Side-chain substitutions in a minibinder against fructokinase

The target is fructokinase: MKQLIDGVWEYSLINPNGFTLNVETMKPVKYGISVAYKETQDSFGKESLNRVINHALEHSKTVGGWFDTDSNRYYFDSVKIFKNSEIDKAIEFAKNHNQLAIYDLTNIKEIRIK

The starting minibinder: SPSPKQLIKMIQKELILTAALYSKGSAAYKEKRTAVMYEARAINEDGNKAEAEEALRKLRELRADGRRQ

Predicted complex (target, then binder):
Amino acid sequence: MKQLIDGVWEYSLINPNGFTLNVETMKPVKYGISVAYKETQDSFGKESLNRVINHALEHSKTVGGWFDTDSNRYYFDSVKIFKNSEIDKAIEFAKNHNQLAIYDLTNIKEIRIK
Amino acid sequence: SPSPKQLIKMIQKELILTAALYSKGSAAYKEKRTAVMYEARAINEDGNKAEAEEALRKLRELRADGRRQ
Repeated sequence: MKQLIDGVWEYSLINPNGFTLNVETMKPVKYGISVAYKETQDSFGKESLNRVINHALEHSKTVGGWFDTDSNRYYFDSVKIFKNSEIDKAIEFAKNHNQLAIYDLTNIKEIRIK
Repeated sequence: SPSPKQLIKMIQKELILTAALYSKGSAAYKEKRTAVMYEARAINEDGNKAEAEEALRKLRELRADGRRQ
């Protein structure tokens, strides 16, 4: 666990805009739609990674990071990845997890949920 | 002189530019880069104006050194 936490933390430092990373392979996820789980919401700082990574390992094996210009904080999320053809499922999952937006990795854009 | 909000944006931009040089440099340079980038993120989140000005100076110096690697 400590080695994985340090690895994800270092990855966030070299990706200051954000990242989506499979934590089993340590390979970036470049395609699909990323939706955060509600259970790891508002997680930031290195100390949050234990909880975020443990959740990801028990669910979708994927961690996201992003920089919030409003708070100046770098947040971490446990995320689920959907195929772009599964956008309706991704929106439903987001609503069930109280998410206001989903992220389209393929097209590099945020999609807000009404 | 830049406002605190402007300094935060300048630091974030420098972090992005430094990350673009990620694969470059000696092991010693890369270790210093990680430490400086970690410190800059912490200052960007909770630092004061003087700390932000120093973090920005360090990041710019680091990036200049990285281009010479």

All structures and binding effects described here are computed predictions, not measurements.

Q: What does Y38T, in the binder's second helix, do to the starting design?

A: Predicted affinity rises sharply. Tyrosine rests against target W9, while the smaller threonine keeps that contact and adds a hydrogen bond to it, which may explain the gain. Other contacts rearrange too: binder Q12, for example, moves its hydrogen bond from the backbone of target P16 to target N72. This candidate becomes the baseline, the best design so far and the one the next substitution is made on and compared with.

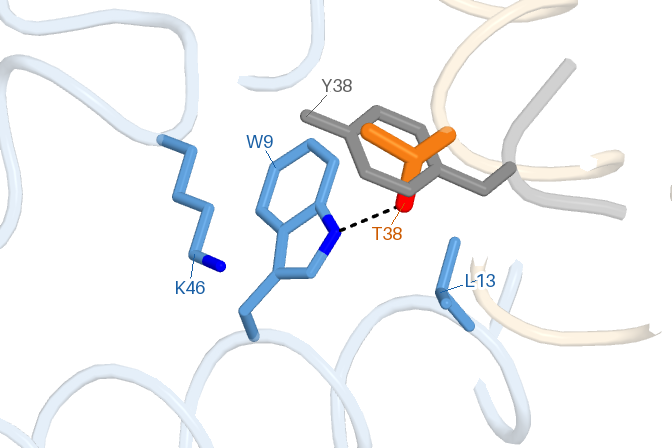
Y38T is shown with the old side chain in gray, the new one in orange, and target W9, L13 and K46 in blue. Dashes in these pictures mark polar contacts in a single prediction; the discussion ignores those that don't recur across predictions.

Q: How does R41F, also in the second helix, fare?

A: It brings a large predicted loss. Arginine lies against target W9, S12, L13 and Y74, and hydrogen-bonds to both the side chain and backbone of S12. Phenylalanine cannot supply those bonds, and the candidate has no reliable modelled placement. The baseline keeps R41.

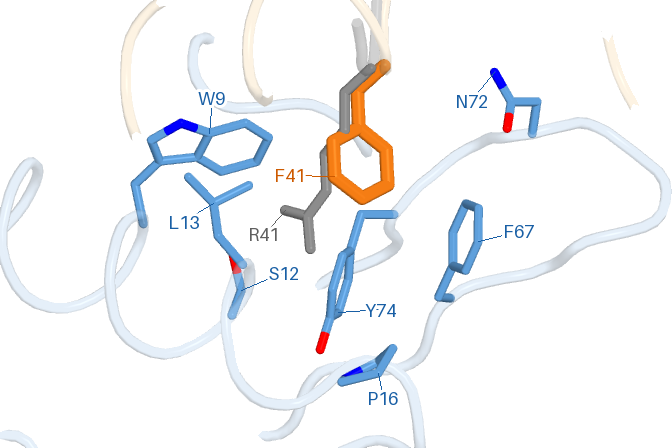
R41F is shown among target residues including W9, S12, L13 and Y74.

Q: What about a small polar residue there, R41T?

A: Predicted affinity falls steeply, and the binder's position on the target is uncertain. Threonine can form hydrogen bonds, but it is probably too short to reach target S12 as arginine does. The baseline stands.

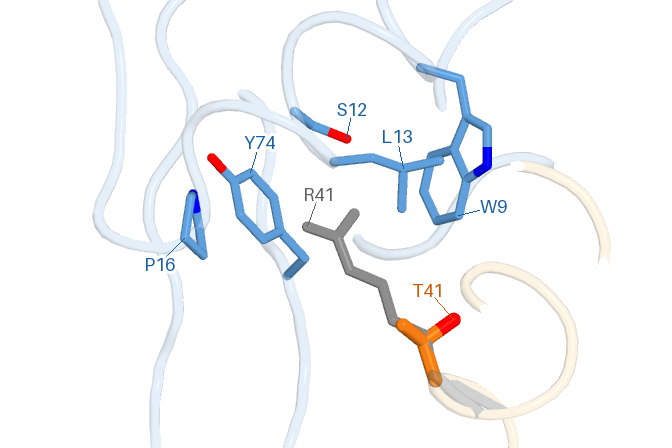
R41T is laid onto the earlier design's pose, near target W9, S12, L13 and Y74.

Q: What follows from L15M in the first helix?

A: This substitution is predicted to boost binding. Leucine has no consistent target contact in the baseline, and the longer, more flexible methionine only grazes target P16. Binder Q12 switches its hydrogen bond from target N72 back to the P16 backbone, and binder I16 regains contact with target N17. Other contacts are lost, so the cause of the gain is unclear. M15 joins T38 in the baseline.

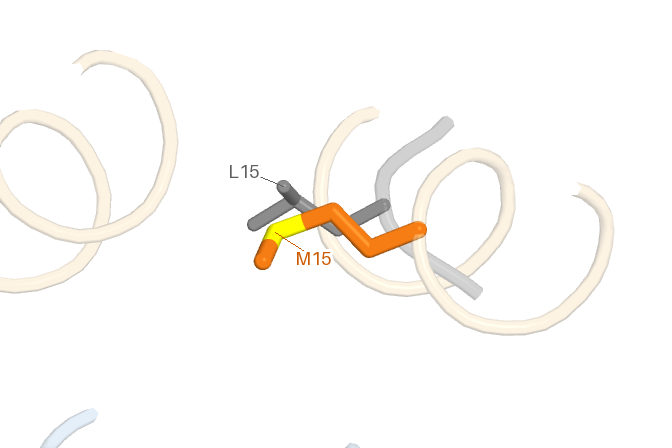
L15M is shown with no target residue close enough to be drawn.

Q: How does R41M compare with this baseline?

A: The predicted loss is large, and no dependable bound arrangement emerges. Methionine is long and flexible like arginine but lacks its charged, hydrogen-bonding tip, which suggests that a long side chain alone is not enough beside target S12. R41 stays.

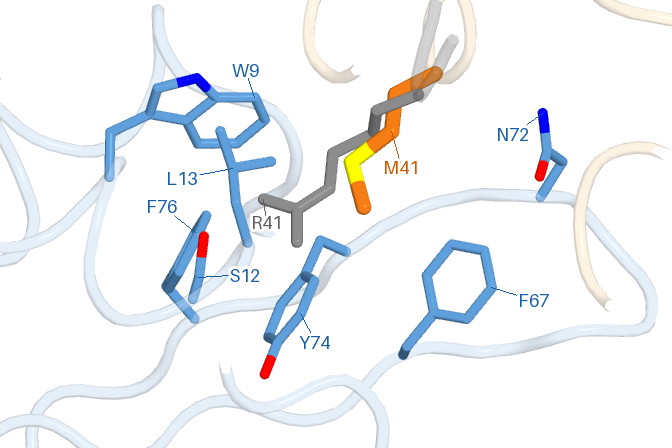
R41M appears with target residues including W9, S12, L13 and Y74.

Q: And R41V?

A: It is predicted to diminish binding greatly, with no trustworthy pose to inspect. Short, branched and nonpolar, valine presumably gives up both arginine's reach across target W9 and Y74 and its bonds to target S12. The candidate is set aside.

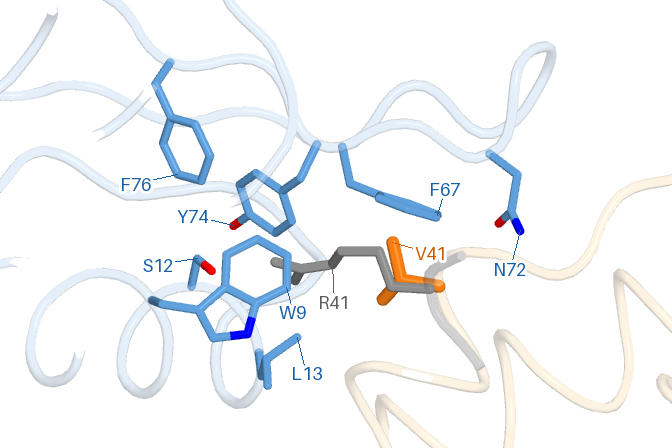
R41V is drawn near target W9, S12, L13 and Y74.

Q: What happens when T38Y restores the starting residue, now alongside M15?

A: Predicted affinity falls. Tyrosine touches target L13 as well as W9, but the hydrogen bond to W9 disappears, as does a salt bridge between binder R33 and target E10. Both directions of this swap suggest that a small hydrogen-bonding partner suits W9 better than a large ring. The baseline retains T38.

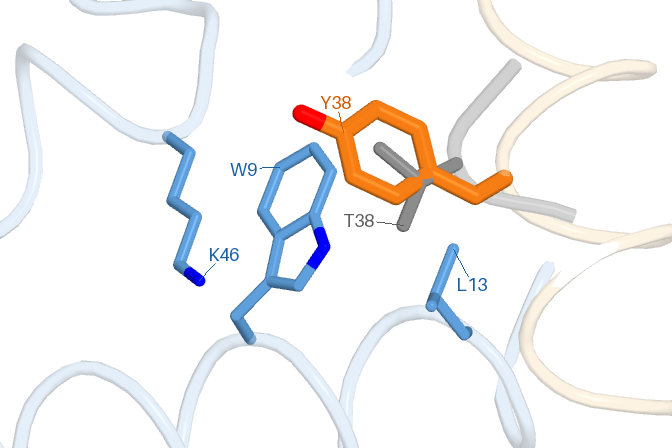
T38Y is shown beside target W9, L13 and K46.

Q: What is the effect of R41Y?

A: Predicted affinity drops far below the baseline. The ring meets target W9, L13, F67 and Y74 but makes no bond to S12. The binder shifts, and its first helix loses contacts with target I14, P16 and N17 while binder Q12 turns to target T69 and N72. Aromatic packing seems a poor replacement for the bonds to S12, and R41 remains.

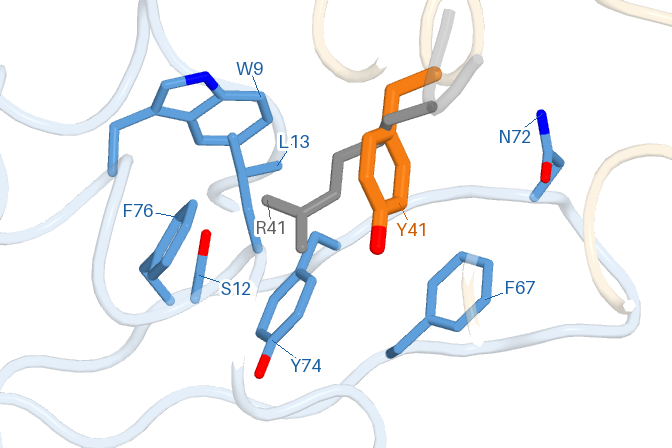
R41Y is shown among target W9, S12, L13, F67 and Y74.

Q: How does E45W, further along the second helix, turn out?

A: The result is a predicted loss. Glutamate sits against target R73, whereas tryptophan contacts target N72 instead. Removing a negative charge beside the positive R73 may cost more than the contacts gained elsewhere return. E45 is kept.

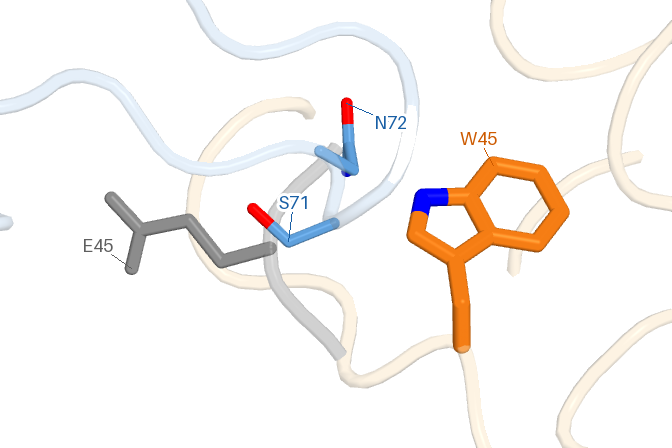
E45W is shown near target S71 and N72, with the old binder laid onto the new pose.

Q: What does R33F, earlier in the same helix, do?

A: It gives a large predicted gain. Arginine's salt bridge with target E10 is replaced by a ring lying against target L13 and I14, and covering these nonpolar side chains plausibly drives the improvement. Target E10 also finds a new partner in binder Y22, which touches it and forms a hydrogen bond. The baseline now carries M15, F33 and T38.

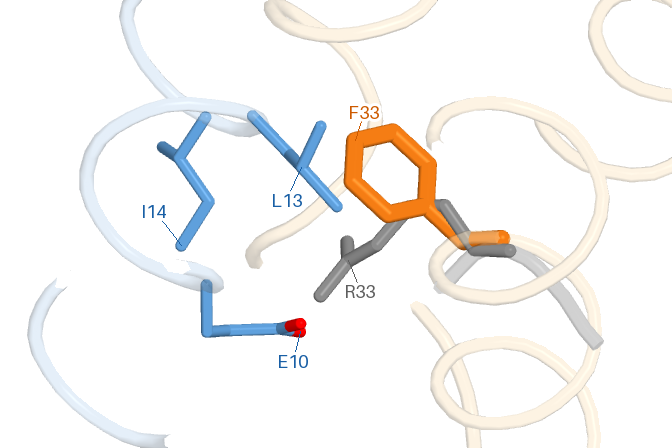
R33F is drawn with target E10, L13 and I14.

Q: What comes of I16L in the first helix?

A: Predicted affinity is essentially unchanged. Leucine, similar in size and chemistry to isoleucine, meets the same target residues, P16 and N17. An added hydrogen bond from binder Q12 to target N17 brings no clear benefit, and the baseline keeps I16.

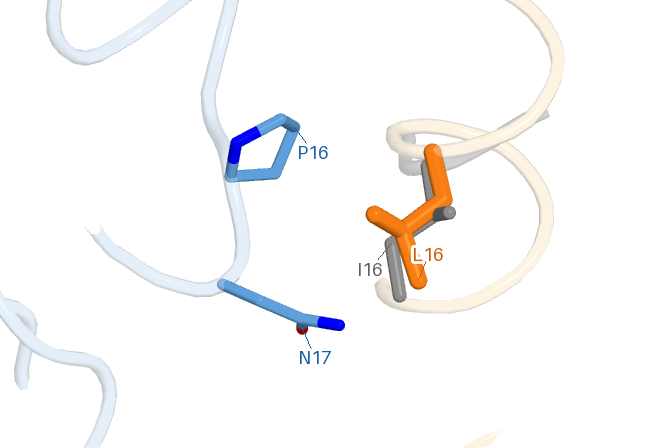
I16L appears beside target P16 and N17.

Q: What if N44G removes a side chain from the second helix?

A: Predicted binding holds steady. Asparagine only brushes target F67 and N72, and glycine remains in marginal contact with N72, so this side chain appears to contribute little. The substitution is not carried forward.

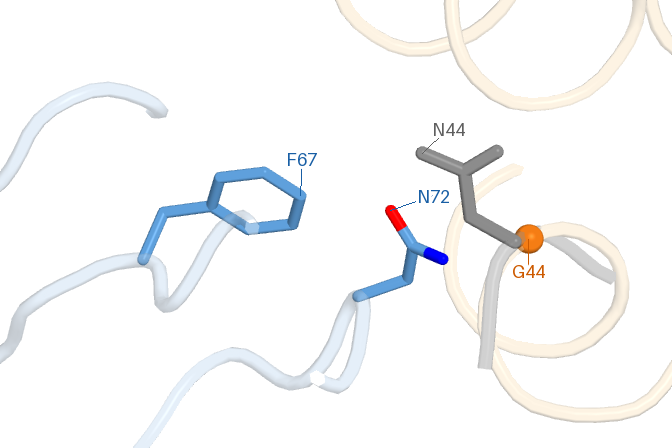
N44G is shown next to target F67 and N72.

Q: How does F33L compare with the baseline?

A: It is predicted to diminish binding. Leucine is also nonpolar, but it does not sustain phenylalanine's contacts with target L13 and I14, perhaps because it has less reach and surface. Binder Y22 and T34 also lose their hydrogen bonds to target E10. F33 stays.

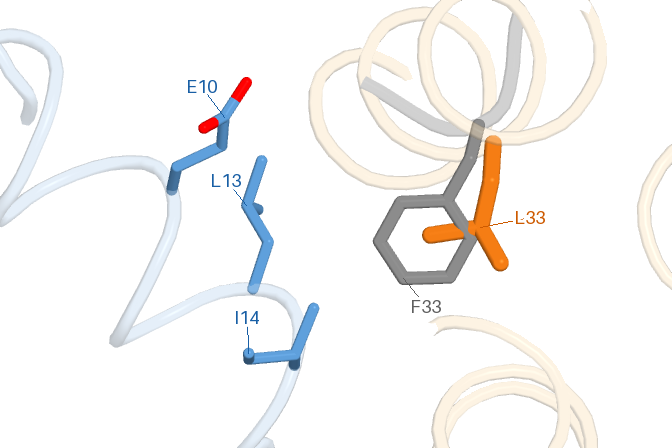
F33L is shown with target E10, L13 and I14.

Q: What does the polar substitution I16T do?

A: There is no appreciable change in predicted affinity. Threonine trades isoleucine's packing against target P16 and N17 for a hydrogen bond to N17, and binder Q12 bonds to N17 too. The exchange appears roughly even, and the baseline is left as it is.

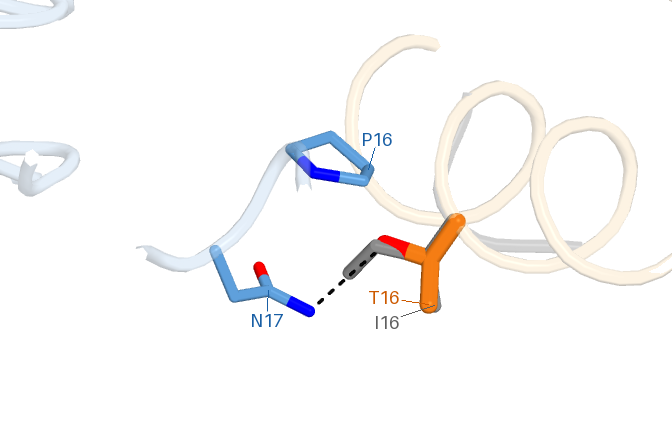
I16T is drawn beside target P16 and N17.

Q: How does A19F, in the first helix, fare?

A: Predicted affinity falls sharply. Phenylalanine touches target I14 and P16 just as alanine does, but the binder moves. Binder Q12 leaves the backbone of target P16 for target T69, binder I16 loses target N17, and binder F33 loses target L13. The ring is probably too bulky for a spot that fits a methyl group, and A19 is retained.

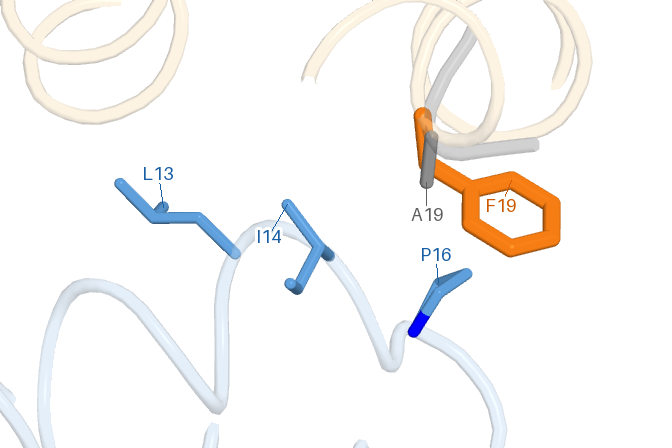
A19F is shown against target L13, I14 and P16.

Q: What happens with R41Q?

A: A large predicted loss follows. Glutamine keeps contact with target W9, but it hydrogen-bonds to the backbone of target N72 and no longer meets target S12 or Y74. Binder E45 also loses a bond to the Y74 backbone. A polar tip alone apparently cannot match arginine's combination of length, charge and bonding geometry. The baseline is unchanged.

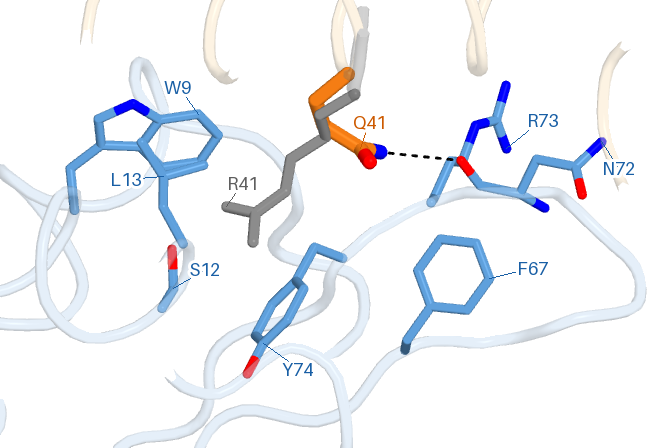
R41Q appears among target W9, S12, N72 and Y74.

Q: What is the effect of Q12R in the first helix?

A: Predicted affinity stays about level. Arginine preserves glutamine's hydrogen bond to the backbone of target P16 and its contact with target F67, and adds a bond to target N17. That addition may be offset as binder I16 loses N17 and binder F33 loses target I14. Q12 is kept.

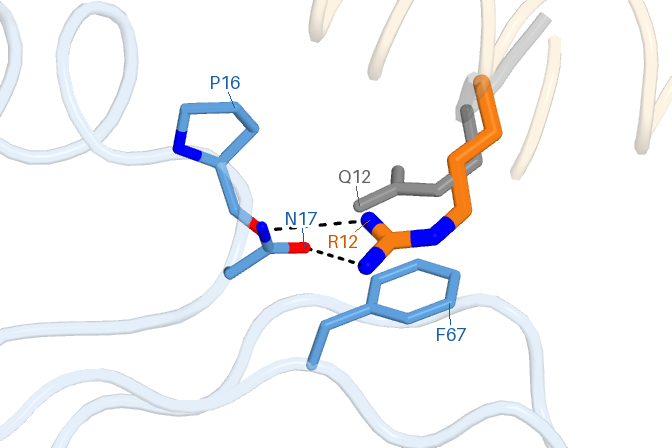
Q12R is shown with target P16, N17 and F67.

The best design in the series combines L15M, R33F and Y38T, with a confidently modelled interface and a large predicted gain over the start. Its sequence is: SPSPKQLIKMIQKEMILTAALYSKGSAAYKEKFTAVMTEARAINEDGNKAEAEEALRKLRELRADGRRQ

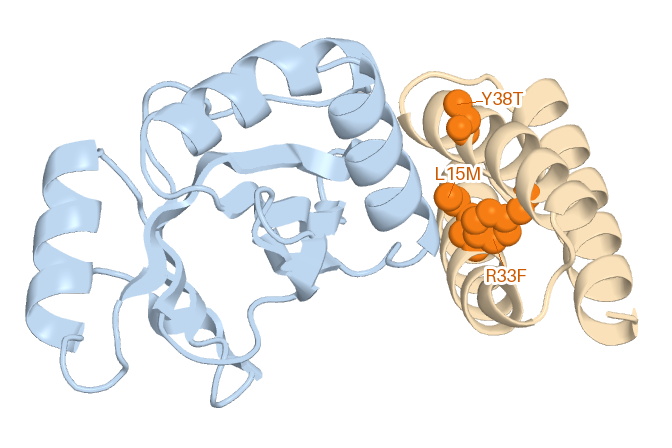
The whole final complex is shown with the target in pale blue, the binder in pale orange, and the side chains changed by L15M, R33F and Y38T as orange spheres.

The predictions favor a binder that covers the target's helical residues W9, E10, S12, L13 and I14 and the adjoining loop at P16 and N17. On the binder's second helix, they most clearly call for arginine at position 41, bonded to target S12, since every replacement tried brings a large predicted loss. They also prefer a small hydrogen-bonding threonine at 38 beside target W9, an aromatic phenylalanine at 33 over target L13 and I14, and glutamate at 45 beside target R73. Binder Y22 and T34 supply hydrogen bonds to target E10, although neither is varied here.

On the binder's first helix, the predictions favor methionine over leucine at 15 and a small residue at 19. There is more freedom at 12, where glutamine and arginine both reach the backbone of target P16, and at 16, which accepts isoleucine, leucine or threonine. Position 44 in the second helix likewise tolerates glycine. The changes to avoid, as modelled, are replacing R41, putting bulky rings at 19, 38 or 45, and giving up the ring at 33.